The target is a hemerythrin HHE cation binding domain-containing protein from Natranaerovirga, or possibly one domain of it.

Target sequence: MRQLQMLNKQHKGIYELINEIKRLTNESVNKNANTIAMKINKLAGILKIHLSSEDKYMYPSLMNNKDEKVSYIAQDFVKEMGGLSETFKDYKTQFNTVTKIVNNIDDFKIHTNTVLTKLQERLTREDTQLYQMIEKI

Starting nanobody, numbered sequentially along the chain: EVQLVESGGGLVQPGGSLRLSCAASDYPVSNLITGWYRQAPGKGREFVAAIINRHRTEYADSVKGRFTISRDNSKNTVYLQMNSLRAEDTAVYYCAAGGYSGFGDDYWGQGTQVTVSS

Backbone model:
Amino acid sequence: MRQLQMLNKQHKGIYELINEIKRLTNESVNKNANTIAMKINKLAGILKIHLSSEDKYMYPSLMNNKDEKVSYIAQDFVKEMGGLSETFKDYKTQFNTVTKIVNNIDDFKIHTNTVLTKLQERLTREDTQLYQMIEKI
Amino acid sequence: EVQLVESGGGLVQPGGSLRLSCAASDYPVSNLITGWYRQAPGKGREFVAAIINRHRTEYADSVKGRFTISRDNSKNTVYLQMNSLRAEDTAVYYCAAGGYSGFGDDYWGQGTQVTVSS
């Protein structure tokens, strides 16, 4: 219960950062590049802490659940997040400084939309499916 | 924070058996993906076997049918039973553990030498 509240709060912080990065990008990449880079680095840090929290407080019970269907669903979530995390790591490396962003504005806009939307959608599925399963356990 | 200590390595003749142990401290092995890797001289580190969760274990094709991974949660220990050993199994064997998501740091033991020689 307390652990689930923490995970939900972490999701909220991640959603807020994603929305801020998208808003600043739509407003003006050139004007906002420094703030965008700082928020991308912050998002990377918060995401790492969040995934570590899920490893500690959520996945052990789901992955080792006696009901194999629960374990199977959790394994699919882990596999999907692994691929997305690598994609996000590449995104961060490409765009975590002002210079990298302003030298590649069109690529930055495309990747911001695709990568961050996929991340947000994936975390939303945790809210609606995975966290609901942990509550019933 | 998780500390892993391997034991059970040694010199054995082809066709022989060894059992490796990996004692974990400061965290339950039941909450981790745990496994064994090996590294022969001049080669990269190679996957051997892993316990993914209570329903799933995995083995490298080269050891399937000969090696068995298991764990005893009450002793917080992971085992690798190695049967029908071959010269090509000669390597330093490392115990490894990591979280289920795969994004945190992995934990490694110092390794234990297994030598298969006539």

The structures and binding effects described here are plausible, but all are computed and none has been measured.

## Glutamate at position 30

Problem: What does S30E, in the binder's CDR1, do to the starting design?

Solution: It is predicted to be neutral, so the starting design remains the baseline. Serine and glutamate both hydrogen-bond to target N64 through their backbone. That bond needs no particular side chain, which probably explains why the added length and charge make little difference.

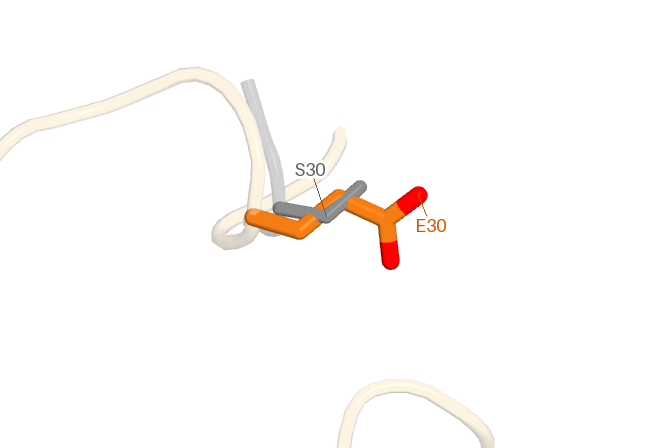
S30E, with no target residue near enough to draw; in the close-ups, old side chains are gray, new ones orange and target residues blue. These views use one predicted model apiece and draw its polar contacts as dashes; a bond that most other predictions lack is treated as absent in the text.

## Alanine at position 102

Problem: How does the binder respond to G102A in CDR3?

Solution: The variant comes out level in the prediction and is not kept. The glycine only grazes target D55, and the alanine only grazes target G82 and S85. The extra methyl group seems to fit without burying much surface.

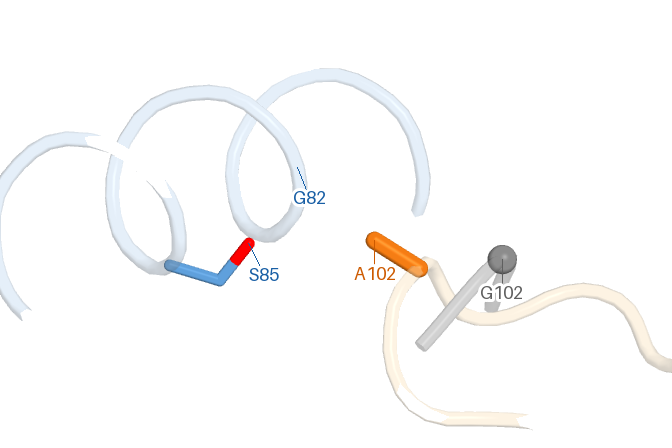
G102A beside target G82 and S85.

## Positions 55 and 103

Problem: What happens when H55W in CDR2 is combined with F103V in CDR3?

Solution: This variant is expected to be a stronger binder and becomes the baseline. Like the histidine, binder W55 hydrogen-bonds to the backbone of target N65 and rests against E68, but its larger ring also reaches K66. An indole suits such a spot, offering both an NH donor and a broad face for the aliphatic parts of charged side chains.

Binder V103 keeps the phenylalanine's contact with target L51 but gives up M81 and S85, and binder N53 loses its hydrogen bond to the target M63 backbone. Since the substitutions arrive together, neither can take the credit alone.

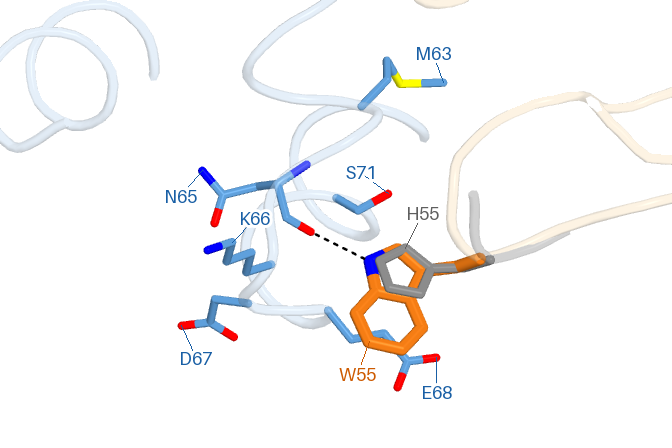
H55W near target N65, K66, D67 and E68.

## Positions 27 and 99

Problem: How does the binder fare with Y27F in CDR1 and G99N in CDR3?

Solution: The pair is predicted to be deleterious and is dropped. Binder Y27 brushes target D55 and K56, whereas phenylalanine makes no lasting contact. At binder position 99, asparagine turns a glancing touch on target D55 into packing. The lost hydroxyl or the loss of glycine's flexibility could be responsible, but these small contact changes do not settle it.

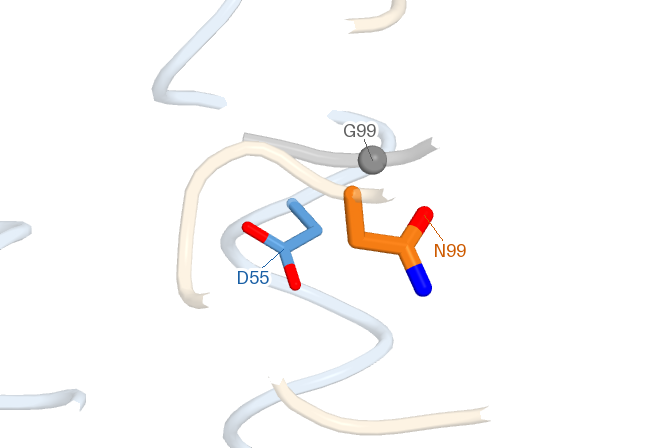
G99N next to target D55.

## Glutamine at position 100

Problem: What is the effect of Y100Q in the binder's CDR3?

Solution: The variant comes out behind in the prediction, so tyrosine stays. Binder Y100 lies against target Y59, P60 and M63 and hydrogen-bonds to N64. Glutamine retains Y59 and M63 and makes a backbone hydrogen bond to target D55, but lets go of P60 and N64. A flexible, polar side chain probably covers this largely hydrophobic patch less well than a ring does.

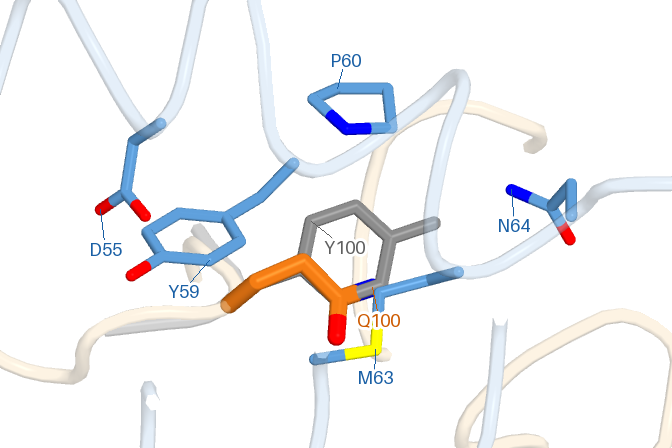
Y100Q among target D55, Y59, P60, M63 and N64.

## Lysine at position 55

Problem: How does W55K, which adds a positive charge to the binder's CDR2, compare with the baseline?

Solution: It is expected to be a weaker binder, and tryptophan is retained. Lysine forms a salt bridge with target E68, but loses the hydrogen bond to the N65 backbone and the packing on K66 and E68. Binder N53 regains its bond to the target M63 backbone, while binder R54 leaves target K66 and framework R71 loses a bond to target N64. A salt bridge that must compete with water is apparently poor compensation for the ring and these neighbouring contacts.

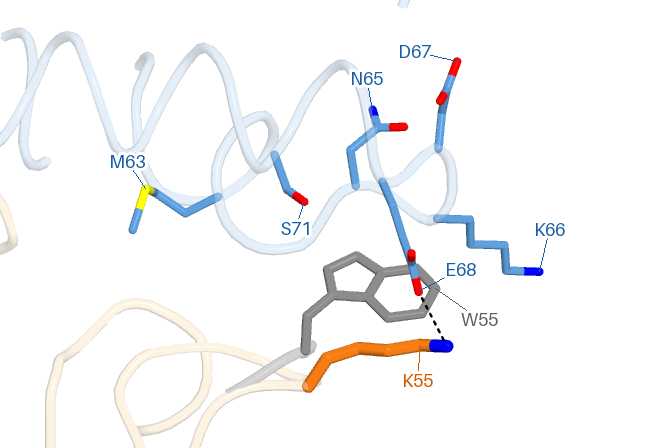
W55K near target N65, K66 and E68.

## Histidine at position 101

Problem: What follows from S101H in the binder's CDR3?

Solution: The substitution is predicted to be beneficial and joins the baseline. Serine hydrogen-bonds to target D55 through both backbone and side chain. Histidine preserves that pattern and also packs against target L51, D55, Y59, V78 and M81. Nearby, binder Y100 gains contact with target D55, and binder V103 with target S52. The likely advantage is that an imidazole can satisfy the aspartate while filling hydrophobic space that serine is too small to reach.

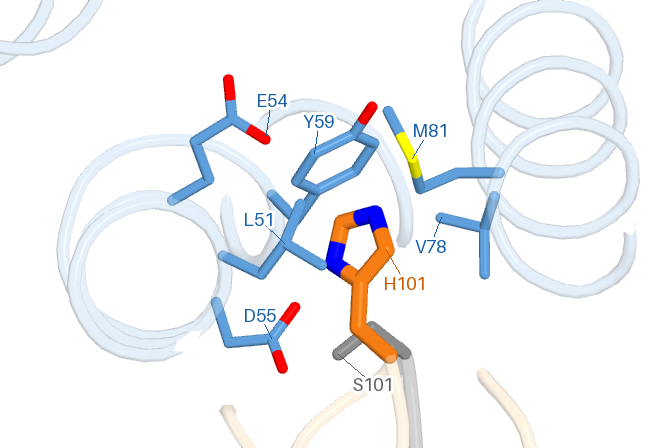
S101H surrounded by target L51, D55, Y59, V78 and M81.

## Serine at position 99

Problem: What does the binder's CDR3 make of G99S?

Solution: The score is about the same, and glycine stays. Serine packs against target D55 and hydrogen-bonds to it, where glycine hardly touches. However, binder Y100 loses its bonds to target D55 and N64. Binder R54 also rearranges its bonds around target M63 and N64, and binder V103 reaches target K48. The gains and losses may simply cancel.

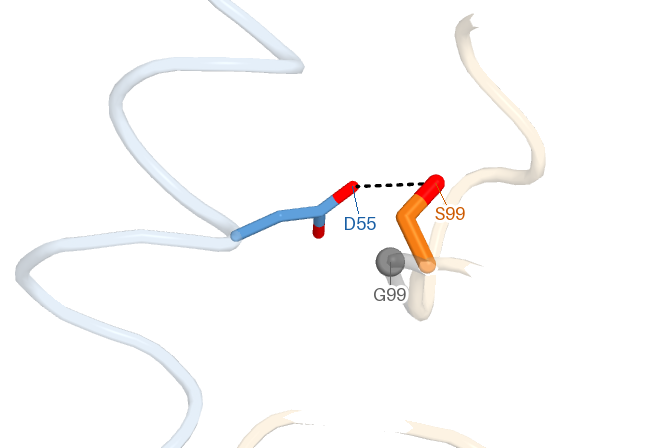
G99S next to target D55.

## Positions 56 and 100

Problem: What comes of pairing R56L in the binder's CDR2 with Y100N in CDR3?

Solution: The variant falls far behind in the prediction and is discarded. In the baseline, binder R56 hydrogen-bonds to target Q75, and binder Y100 spans target D55, Y59, P60, M63 and N64. The variant cannot be placed reliably on the target, so its contacts are unknown. Losing the ring is a plausible cause, given Y100Q, but R56L may contribute too.

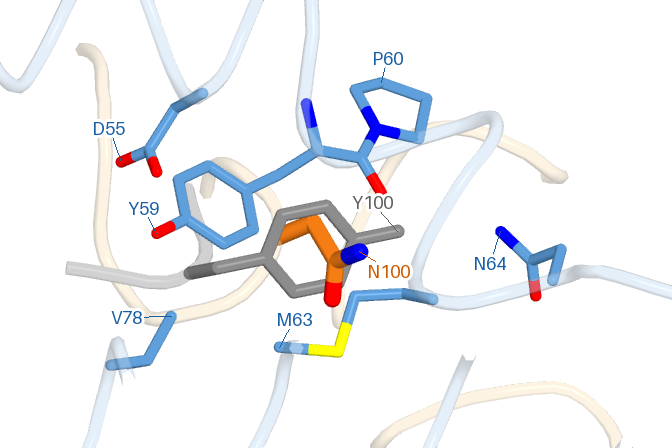
Y100N, with the variant laid onto the baseline pose near target Y59, P60, M63 and N64.

## Positions 27 and 53

Problem: How does Y27F in the binder's CDR1 behave alongside N53S in CDR2?

Solution: Together they are predicted to be neutral, and neither is carried forward. Binder position 27 again loses its faint contact, here with target K56. Binder S53 keeps the asparagine's packing on target M63 and adds hydrogen bonds to S71 and Q75. Binder R54 and V103 gain contacts with target M63 and K48 respectively, while binder Y100 loses its bond to target N64.

This result hints that G99N caused the earlier setback with Y27F, although the baseline has changed and neither substitution is tested alone.

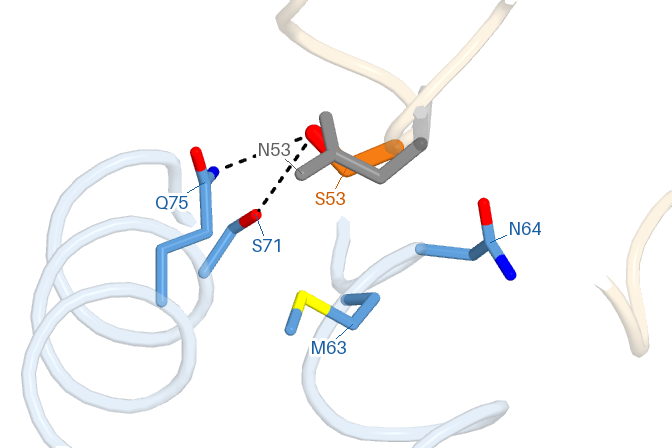
N53S near target M63, S71 and Q75.

## Histidine at position 30

Problem: Does S30H in the binder's CDR1 make a difference?

Solution: The variant ties with the baseline in the prediction, so serine stays. Histidine makes the same backbone hydrogen bond to target N64 and adds nothing else. As with glutamate, the side chain appears to matter little.

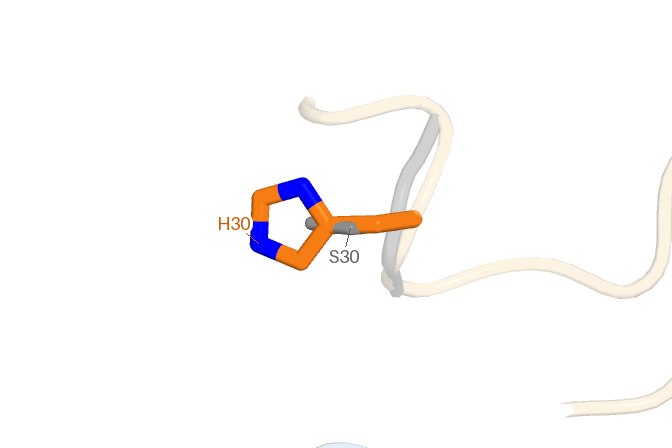
S30H, with no target residue close enough to be shown.

## Positions 100 and 101

Problem: What do Y100E and H101Y do together in the binder's CDR3?

Solution: They are predicted to be strongly deleterious and are rejected. The original residues both hydrogen-bond to target D55 and between them cover L51, Y59, P60, M63, V78 and M81. No dependable binding geometry emerges for the variant. Glutamate would bring a negative charge to a hydrophobic patch beside an aspartate, and tyrosine may be too long for the histidine's space, but the effects cannot be separated.

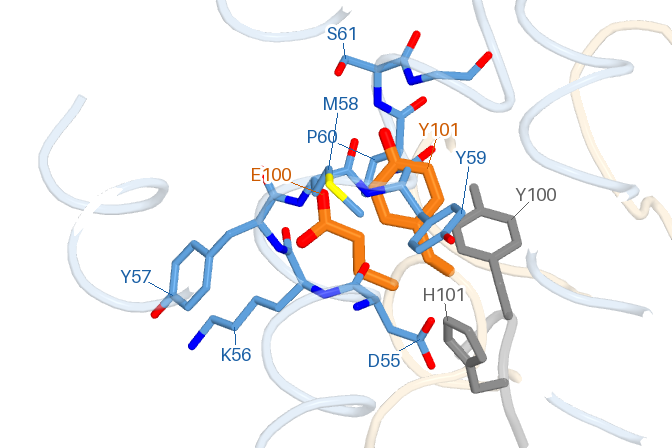
Y100E and H101Y, with the variant laid onto the baseline pose near target D55, Y59 and P60.

## Tryptophan at position 100

Problem: Where does Y100W in CDR3 leave the binder?

Solution: The variant is superior by the score and becomes the baseline. Tryptophan keeps the backbone hydrogen bond to target D55 and the packing on Y59, P60 and M63, and extends to V78. It gives up the tyrosine's bond to target N64 and its packing on D55.

Elsewhere, binder R54 trades a backbone bond to target N64 for one to M63, binder V103 reaches target K48, and binder R56 loses its bond to target Q75. Broader hydrophobic coverage seems to outweigh the lost polar contacts.

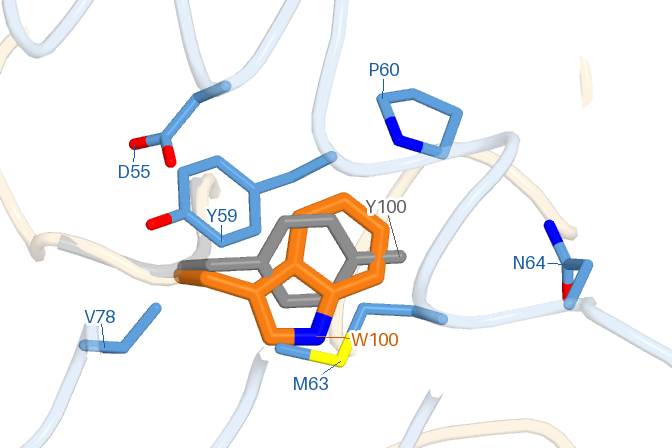
Y100W against target Y59, P60, M63 and V78.

## Serine at position 104

Problem: What does G104S in the binder's CDR3 change?

Solution: It is expected to bind about as well as the baseline and is not adopted. Glycine only skims target K48, while serine hydrogen-bonds to target S52. Both hydroxyls could bond to water instead, which may be why pairing them brings little.

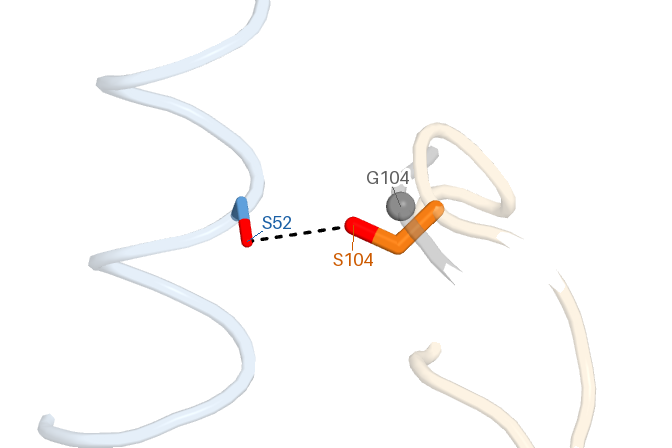
G104S beside target S52.

## Position 30 alongside W100

Problem: How does S30H in CDR1 fare now that the binder carries W100?

Solution: Once more it is predicted to be neutral, and serine remains. The backbone hydrogen bond to target N64 persists, and this time the histidine also leans against that residue. The added contact is apparently too minor to matter.

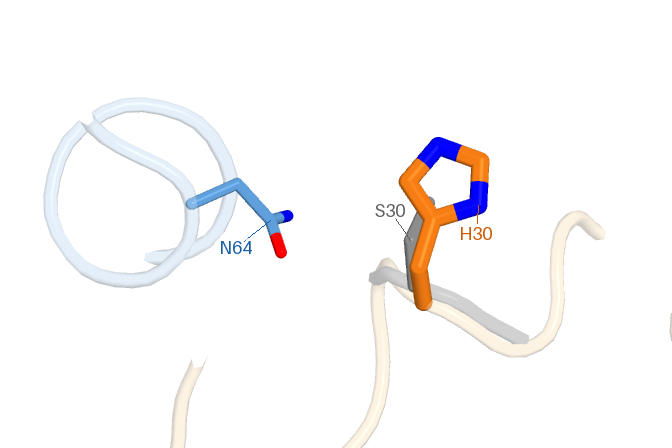
S30H next to target N64.

## Isoleucine at position 100

Problem: What happens with W100I, an aliphatic replacement in the binder's CDR3?

Solution: The variant is far inferior by the score, so tryptophan stays. Isoleucine touches the same target residues, Y59, P60, M63 and V78, and keeps the backbone bond to D55. Binder W55 loses contact with target D67, binder V103 leaves target K48, and binder R54 switches its backbone bond from target M63 back to N64.

These changes alone do not explain so large a drop. A small, branched side chain probably covers the same residues less fully than a flat ring, so being hydrophobic may not be enough here.

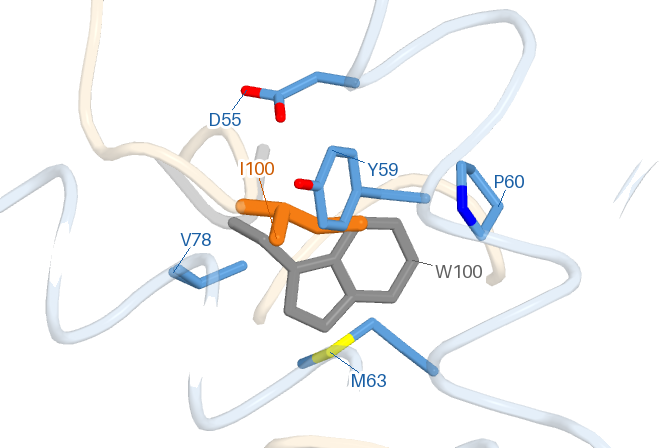
W100I among target Y59, P60, M63 and V78.

## Glutamine at position 99

Problem: How does G99Q in the binder's CDR3 compare with the baseline?

Solution: It comes out even in the prediction and is not kept. Where glycine scarcely meets target D55, glutamine packs against D55 and S52 and hydrogen-bonds to both the backbone and side chain of S52. Binder W100 also gains packing on target D55. The cost of immobilising a long polar side chain may offset these additions.

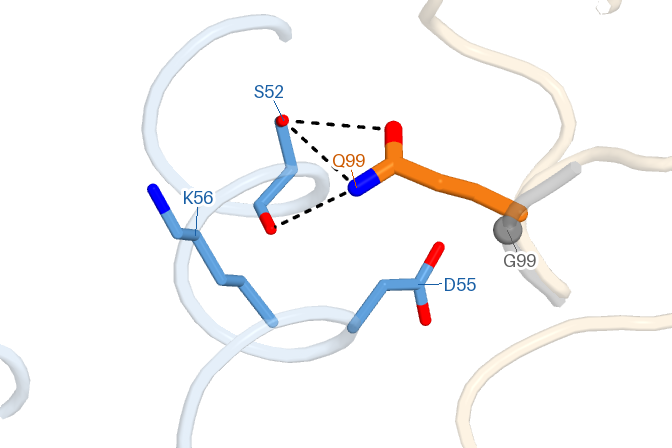
G99Q near target S52, D55 and K56.

## What the target wants

The best design overall carries H55W, Y100W, S101H and F103V. It comes out far ahead of the starting nanobody in the prediction, and its interface is modelled with confidence.

Final sequence: EVQLVESGGGLVQPGGSLRLSCAASDYPVSNLITGWYRQAPGKGREFVAAIINRWRTEYADSVKGRFTISRDNSKNTVYLQMNSLRAEDTAVYYCAAGGWHGVGDDYWGQGTQVTVSS

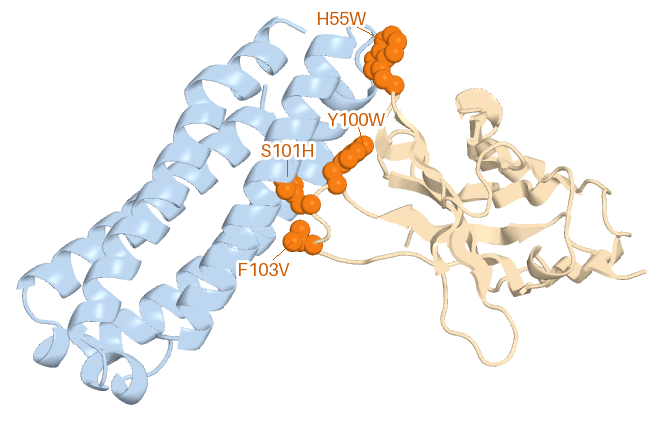
The whole final complex, with the target pale blue, the binder pale orange and side chains that differ from the start as orange spheres.

The predictions favor an interface centred on binder positions 100 and 101. Position 100 does best with a large aromatic ring, tryptophan ahead of tyrosine, over target Y59, P60, M63 and V78. Position 101 favors histidine, which hydrogen-bonds to target D55 while packing against L51, Y59, V78 and M81.

In CDR2, tryptophan at binder position 55 suits the target loop from N65 to D67 and the adjoining E68, with binder N53 and R54 holding the region around target M63 and N64. Binder V103 sits against target K48, L51 and S52, though its own contribution is never isolated.

The predictions argue against polar or aliphatic replacements for the ring at binder position 100, and against trading W55 for a lysine salt bridge. The substitutions tried singly at binder positions 30, 99, 102 and 104 change little, even when they add hydrogen bonds. Above all, the predictions favor rings that cover the target's hydrophobic surface while keeping the hydrogen bonds to target D55.